Nanobody substitutions at the interface with an archaeal MobA-like protein

The starting design was a nanobody modelled against a MobA-like NTP transferase domain-containing protein from Archaea, with its CDR3 loop lying along a target strand. All structures and outcomes came from computational prediction, and none was measured in a laboratory.

Target sequence: MVGLVVLAGGQSRRMGQDKARMAGGIRRILTEAKAAGLTPRVVLAGPQPRGEEFEREGWTADADVVLNDPAHATCLHDVLVHVFNGDLPSVVLTPCDAVSIDREGFAELAAMPEGVPLDSSGRRQVLFSHIPEGWVAVPDAERRVEALFDELEDRPLESAADHLATANTPEELDAVRSRQQRGIERDGS

Starting nanobody, numbered sequentially rather than by an antibody scheme: QLQLVETGGGLVKPGGSLRLSCVVSGFTVGDYFMAWVRQAPGKELEWVSTIVDSRGLTYYEDSVRGRFTISTDNAKNTLYLQMSSLKPEDTAVYYCARSIGKIVYDIGGLGPWGQGTQVTVSS

Structure prediction before any mutation:
């Protein structure tokens, strides 16, 4: 059984948008992961009271656990080191700005061997990793997030490789959706 | 009549061990997130540990990780905190509590509470 960890603590508000609440937000991600059979589903909500806000507003209805950041954490690196301390089952990671991934993509990530998926360009997508049970994230001296995943092997994907798109702004979201809609219409028409 | 009763506190030397127990009546321990919190003299309540289910999702405040172990015994409807390598900084009243929601590090979402048991770590 493979769980899900959603990374919802990033709070880029450059365009007045909280990306955890954009394009269906973490609610969509949780619903799709539940449909793929991923359990438990854990949300890393960010600093208090963000977890409480998500619960009150209904964003975490399909989550099993909501975690606020520990008080000492100042960046995602610190949060991941705290969370991945040997106590979690095998999980798939996902960023909250993963606007394209769906239940089929989550199922493929959960079925692949533990490791870091490669997107369609061959780039490591560390925030979509399939994490081994009992994994311990070894701290990086420069607190770089990508360095945490250096020991995990690269894993090619099939159809999910095109579903790892993220968007941080409404304009980026529109661009992603336009490319995907053209592909669907060309193939399905 | 929901009731949580903590026992097992006491005076212990640095490096020592204690096992706290929380006997629960009125609900089944395994059906809820259960937590230990503590309050040191003159300080605010501090979350210590949460257990999410009896199959072993457990969470710890960083200063106690590796020294404290939270567990349940569903047959006895009891929550435990095994404390080892105790330090003077662990001196506090320890409370067990049931979580109302899904949020692990949230003191505001805890209740009902026990009355507390005093742990004192001193030379």
């Amino acid at each position: 059984m493979v769980g899900l960890v959603v990374l919802a603590g990033g709070q880029s508000r450059r365009m007045g948008q909280d990306k955890a609440r954009m394009a269906g937000g973490i609610r969509r991600i949780l619903t799709e992961a539940k449909a793929a059979g991923l359990t438990p589903r854990v949300v890393l909500a960010g600093p208090q009271p963000r977890g409480e806000e998500f619960e009150r507003e209904g964003w975490t209805a399909d989550a099993d656990v909501v975690l606020n950041d520990p008080a000492h954490a100042t960046c995602l690196h610190d949060v991941l080191v705290h969370v991945f301390n040997g106590d979690l089952p095998s999980v798939v990671l996902t960023p909250c700005d993963a606007v394209s991934i769906d239940r089929e993509g989550f199922a493929e990530l959960a079925a692949m061997p533990e490791g870091v998926p490669l997107d369609s360009s061959g780039r490591r997508q560390v925030l979509f990793s399939h994490i081994p049970e009992g994994w311990v994230a070894v701290p990086d001296a420069e607190r770089r997030v990508e360095a945490l995943f250096d020991e995990l092997e690269d894993r090619p994907l099939e159809s999910a490789a095109d579903h790892l798109a993220t968007a941080n702004t409404p304009e980026e979201l529109d661009a992603v959706r336009s490319r995907q809609q053209r592909g669907i219409e060309r193939d399905g028409s | 009549q929901l009731q949580l009763v903590e026992t097992g506190g006491g005076l212990v030397k640095p490096g020592g061990s204690l096992r706290l127990s929380c006997v629960v009546s009125g609900f089944t321990v395994g059906d809820y997130f259960m937590a230990w919190v503590r309050q040191a003299p003159g300080k605010e309540l501090e979350w210590v540990s949460t257990i999410v289910d009896s199959r072993g999702l457990t969470y710890y405040e960083d200063s106690v990780r590796g020294r404290f172990t939270i567990s349940t015994d569903n047959a006895k409807n009891t929550l435990y905190l095994q404390m080892s390598s105790l330090k003077p900084e662990d001196t506090a009243v320890y409370y067990c509590a049931r979580s109302i929601g899904k949020i692990v590090y949230d003191i505001g979402g805890l209740g009902p509470w026990g009355q507390g048991t005093q742990v004192t770590v001193s030379s």

Binder Lys102 and Val104 formed backbone hydrogen bonds with target Val66. On either side, binder Phe33 and Val52 rested on target Val65, and binder Tyr59, Val104 and Tyr105 on target Leu67. CDR3 also met a target helix bearing Glu52 and Glu55, while the framework reached target His82, Asn85 and Asp87. Each trial was compared with the baseline, the best design up to that point.

1. Ile103Thr improved predicted binding. In CDR3, the isoleucine had lain against target Gly51, Glu52, Glu55 and Val66. Threonine stayed against Gly51, Glu52 and Val66 and hydrogen-bonded to Glu55 through both side chain and backbone. Nearby, binder Lys102 gained a backbone hydrogen bond to target Glu55, as did binder Val104 to target Asn68. A small hydroxyl-bearing residue probably suited this acidic spot better than a hydrocarbon, and Thr103 was carried forward.

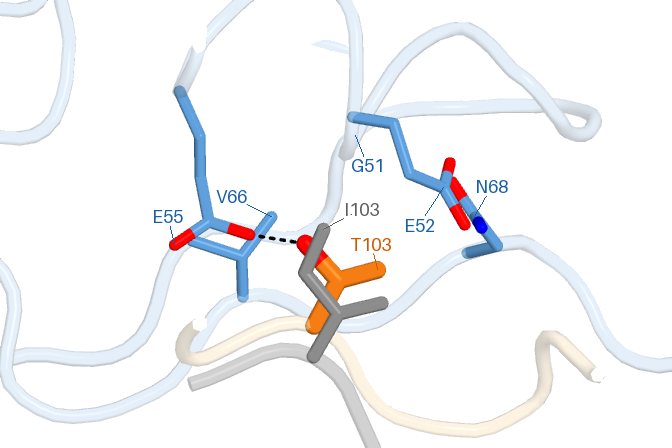
Ile103Thr with target Gly51, Glu52, Glu55, Val66 and Asn68, showing the old side chain in gray, the new in orange and target residues in blue. These views use one predicted model apiece and draw its polar contacts as dashes; the text counts only contacts that most of the models share.

2. Thr103Ala, when compared with the baseline, produced far looser modelled binding. Alanine lacked the hydroxyl that had bonded to target Glu55 and offered less surface for packing. The variant could not be placed reliably on the target, so the importance of these losses could only be inferred. Threonine was retained.

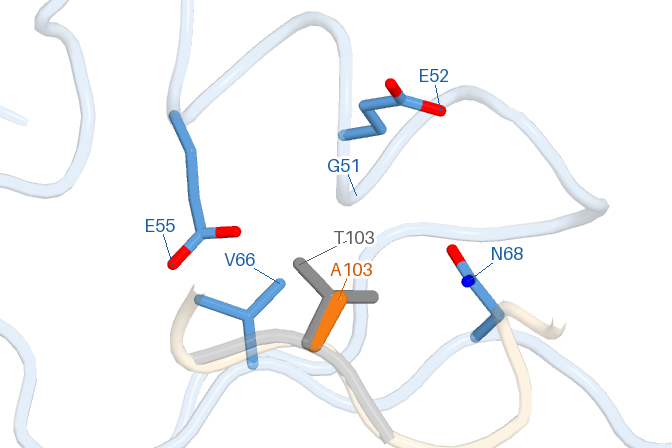
Thr103Ala with target Gly51, Glu52, Glu55, Val66 and Asn68.

3. According to the model, binding after Gly111Asp moved upward relative to the baseline. Neither residue at this CDR3 position made a lasting contact with the target, so the contacts did not explain the gain. An effect on loop shape was possible, since aspartate is less flexible than glycine. Asp111 joined the baseline.

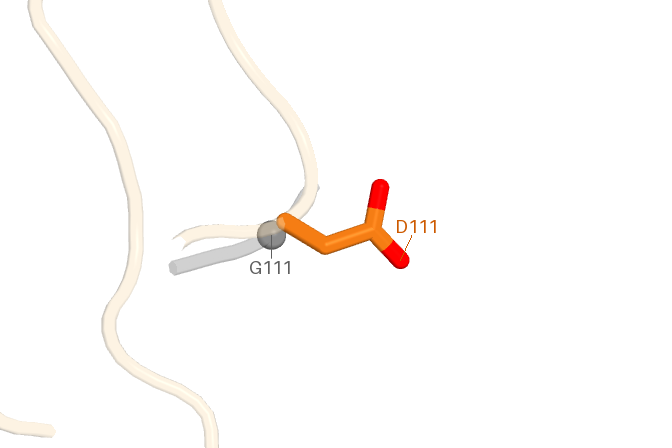
Gly111Asp, with no target residue near enough to be drawn.

4. The complex bearing Val104Ala was predicted to be far looser than the baseline. This CDR3 valine had paired its backbone with target Val66 and Asn68 and leaned on Leu67. Alanine kept only the Val66 pairing, and neighbouring binder Thr103 lost its packing with target Gly51 and Val66 and its backbone bond to Glu55. Valine's branched, strand-favouring side chain probably steadied the whole segment, and it was kept.

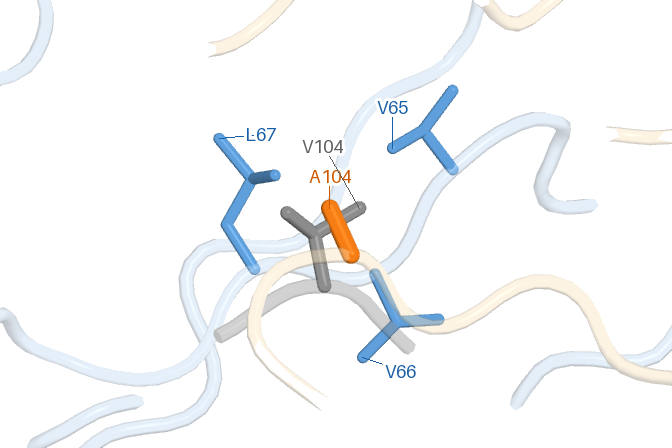
Val104Ala beside target Val65, Val66 and Leu67.

5. With Arg55Leu introduced, the binder's computed affinity rose. The CDR2 arginine had found no stable partner on the target, whereas leucine settled against target Pro40 and Asp64. A moderately sized nonpolar side chain apparently fitted against the proline ring better than a long, flexible, charged one. Leu55 was carried forward.

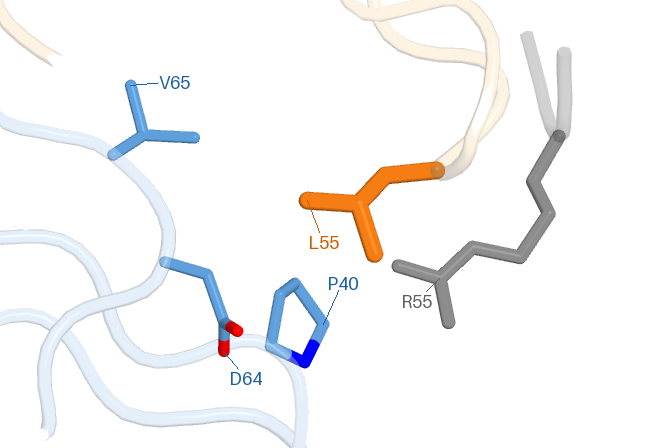
Arg55Leu near target Pro40, Asp64 and Val65.

6. Carrying Gly101Glu, the nanobody was predicted to bind worse than the baseline. The CDR3 glycine had only grazed target Glu55, and glutamate brought a negative charge close to target Glu52. Binder Lys102 gained a salt bridge to target Glu55, but binder Thr103 lost its hydrogen bonds to that residue. Repulsion and the lost bonds probably outweighed the new ion pair, and Gly101 stayed.

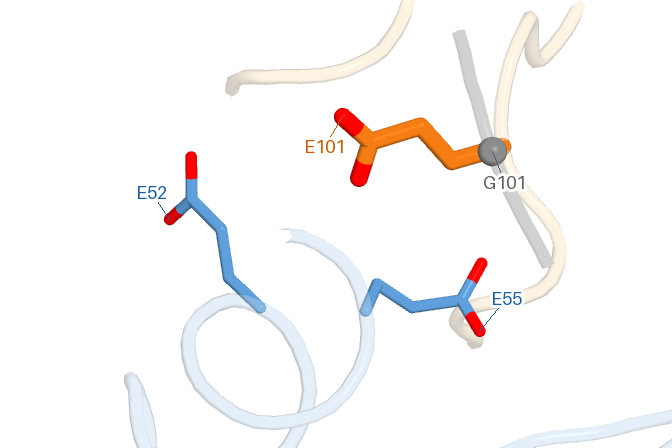
Gly101Glu with target Glu52 and Glu55.

7. The result of Lys102Asp was much poorer predicted binding. This CDR3 lysine had donated hydrogen bonds to the backbone of target Thr60 and Ala63 while lying along Ala63 and Asp64. Aspartate preserved the main-chain bonds to target Glu55 and Val66, but lost the side-chain contacts and set a like charge near Glu55. The site appeared to need lysine's reach, donor group or positive charge, which this substitution removed together. Lys102 remained.

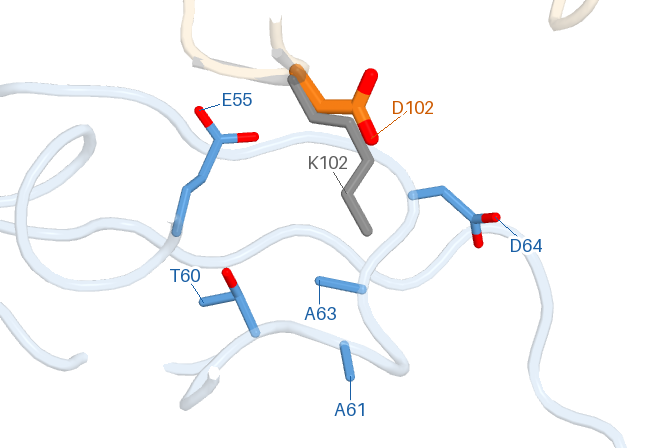
Lys102Asp among target Glu55, Thr60, Ala61, Ala63 and Asp64.

8. Leu55Tyr gave looser modelled binding than the baseline. Like leucine, tyrosine rested on target Pro40 and Asp64, and it added a hydrogen bond to Asp64. The aromatic ring may have fitted less comfortably, and a bond to a carboxylate can yield little once the cost of displacing water is paid. Leucine was kept in CDR2.

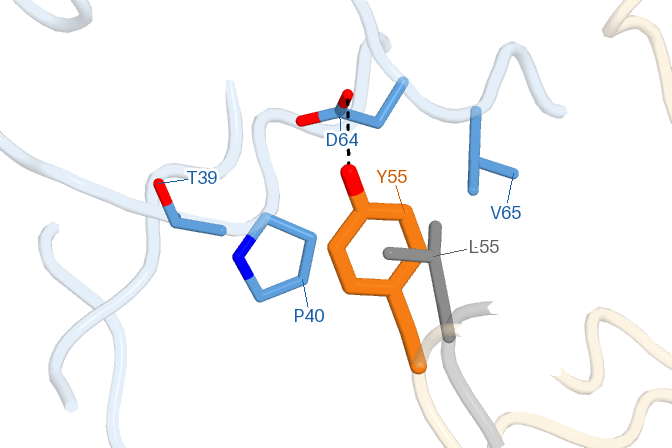
Leu55Tyr with target Thr39, Pro40, Asp64 and Val65.

9. In the model, binding after Tyr105His moved neither appreciably up nor down. The CDR3 tyrosine had contacted target Asn68, Asp69 and His82, hydrogen-bonding to the last. Histidine retained the Asn68 packing and a main-chain bond to target Gln48, gave up Asp69 and His82, and bonded to the Asn68 backbone. Either the exchanges balanced or these contacts contributed little. The baseline kept tyrosine.

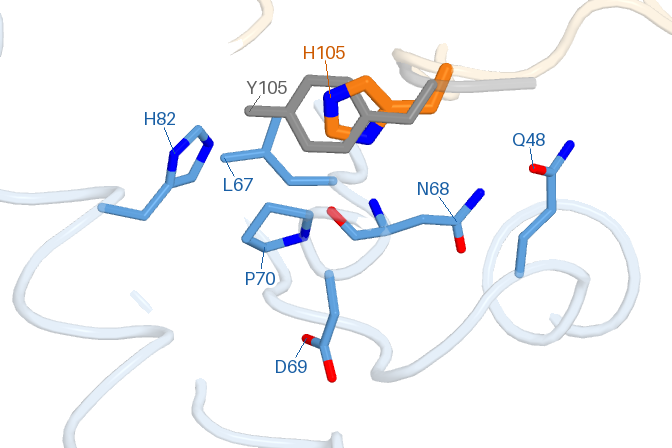
Tyr105His with target Gln48, Asn68, Asp69 and His82.

10. The complex formed with Thr103Glu was expected to be looser than the baseline. Threonine had hydrogen-bonded to target Glu55 and, in this baseline, to the backbone of target Gly51. Glutamate still touched target Glu52 and Val66 but lost those bonds and placed its charge near Glu55, to which binder Lys102 also lost its backbone bond. Together with the isoleucine and alanine results, this suggested a preference for a compact hydrogen-bond donor. Thr103 stayed.

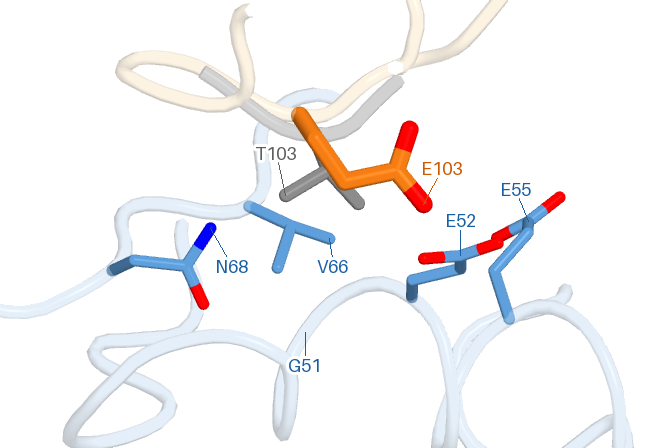
Thr103Glu beside target Gly51, Glu52, Glu55 and Val66.

11. With Phe33Leu introduced, predicted affinity fell. The CDR1 phenylalanine had covered target Val65, whereas leucine made no persistent target contact. Both are hydrophobic, so the ring's greater reach and surface probably mattered here. Phe33 was retained.

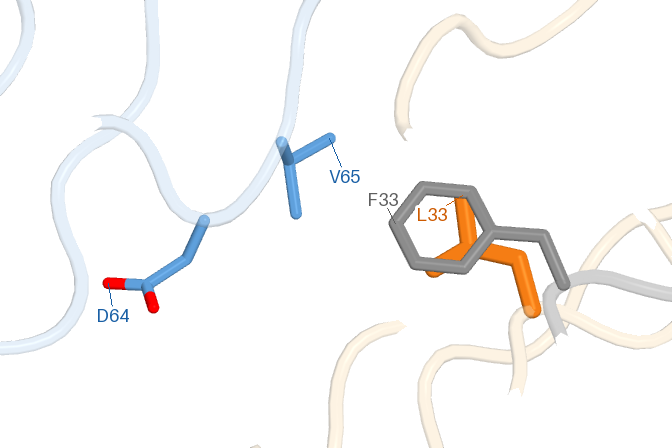
Phe33Leu near target Asp64 and Val65.

12. Carrying Leu55Trp, the nanobody bound worse than the baseline in the model. Tryptophan maintained leucine's contacts with target Pro40 and Asp64 and extended to Thr39, so no lost contact accounted for the decline. As with tyrosine, a bulky, rigid ring may have suited this patch less well than an aliphatic side chain. Leu55 again remained.

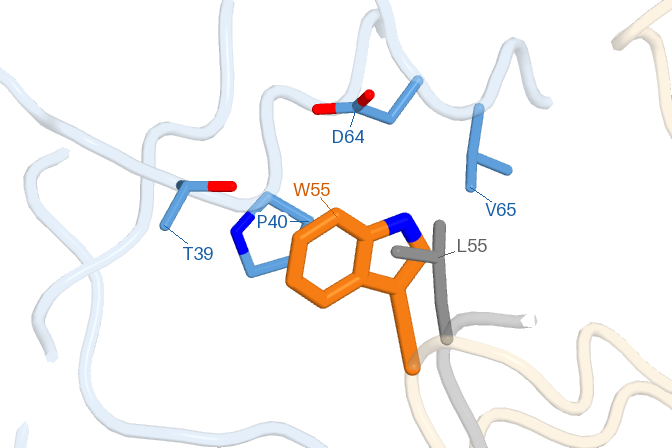
Leu55Trp with target Thr39, Pro40, Asp64 and Val65.

13. The net effect of Tyr105Gly was improved predicted binding. Tyrosine's contacts with target Asn68, Asp69 and His82 disappeared, as did its backbone bond to Gln48, and glycine merely brushed Gln48 and Glu52. Binder Asp62 also lost its bond to target His82, and binder Lys102 its bond to target Thr60 and its packing on Ala63. These losses did not explain the gain, although glycine's backbone freedom may have relieved strain in CDR3. Gly105 entered the baseline.

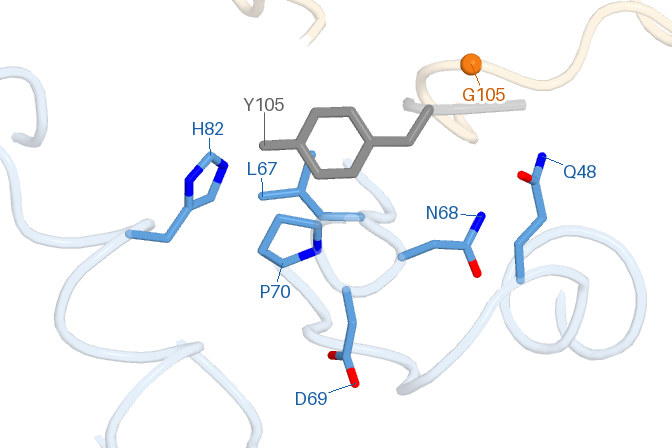
Tyr105Gly with target Gln48, Asn68, Asp69 and His82.

14. Gly105Asn, set against the new baseline, produced looser computed binding. Where glycine had hardly met the target, asparagine bonded through its backbone to target Gln48 and both packed against and hydrogen-bonded to Asn68. Contacts returned between binder Asp62, Arg65 and Lys102 and target His82, Asn85 and Thr60, respectively, while binder Thr103 lost its packing with target Glu52. Flexibility or small size seemed to matter more here than the contacts offered by tyrosine, histidine or asparagine. Glycine was kept.

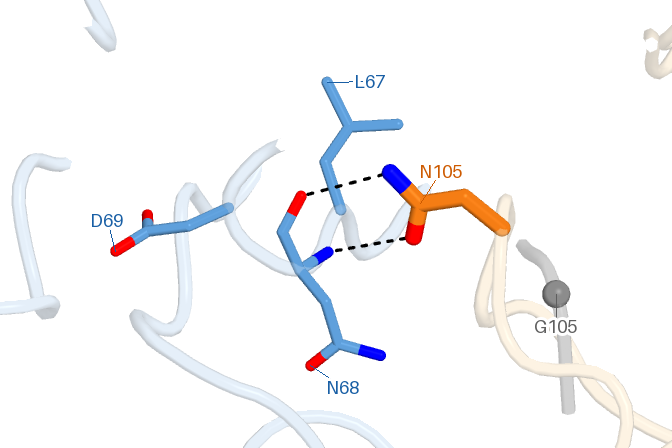
Gly105Asn beside target Leu67, Asn68 and Asp69.

15. Modelled binding after Asp106Glu moved downward. The CDR3 aspartate had touched target Glu52 and lain near the like charges of Glu52 and Glu55. Glutamate remained close to Glu52, reached target Gln48 and added hydrogen bonds to Asn68 and the Glu52 backbone. Contacts elsewhere shifted as in the preceding trial, including the loss of binder Thr103's packing on target Glu52. The contacts gave no clear explanation, though the longer acid may have disturbed the loop's seating. Asp106 was retained.

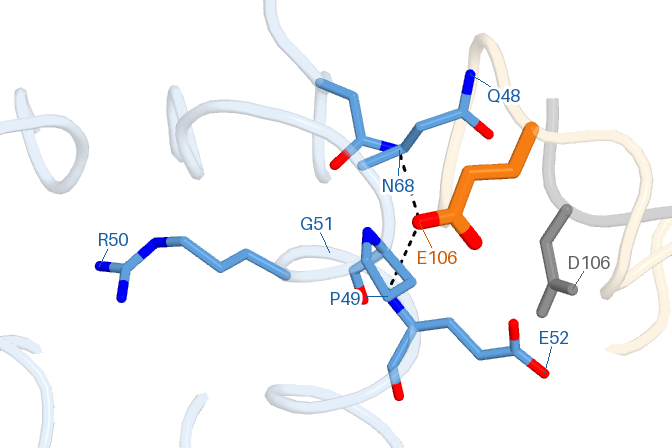
Asp106Glu with target Gln48, Gly51, Glu52 and Asn68.

The highest-ranked variant combined Arg55Leu, Ile103Thr, Tyr105Gly and Gly111Asp. Its interface was modelled with confidence, and it was predicted to bind far better than the starting design.

Final sequence: QLQLVETGGGLVKPGGSLRLSCVVSGFTVGDYFMAWVRQAPGKELEWVSTIVDSLGLTYYEDSVRGRFTISTDNAKNTLYLQMSSLKPEDTAVYYCARSIGKTVGDIGGLDPWGQGTQVTVSS

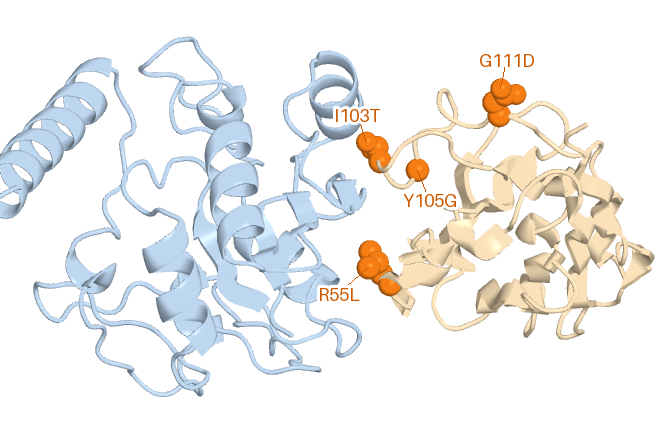
The whole final complex, with the target in pale blue, the binder in pale orange and side chains differing from the start as orange spheres.

Overall, the predictions favoured an interface carried by binder positions 102 to 104, paired along the target strand at Val66. Lysine at 102 reached the target backbone around Ala63, threonine at 103 supplied a small donor for target Glu55, and valine at 104 provided branched packing against target Leu67. Support came from an aromatic ring at binder position 33 over target Val65 and a medium-sized aliphatic residue at 55 against target Pro40. Binder Gly105 and Asp111 were also preferred, for reasons the contacts left open.

The predictions disfavoured acidic residues at binder positions 101 to 103, close to target Glu52 and Glu55, and a longer acid at 106. They also disfavoured smaller side chains at binder positions 33 and 104, alanine at 103, and arginine or large aromatics at 55. Added contacts alone were a poor guide, since several variants gained hydrogen bonds yet were predicted to bind less well.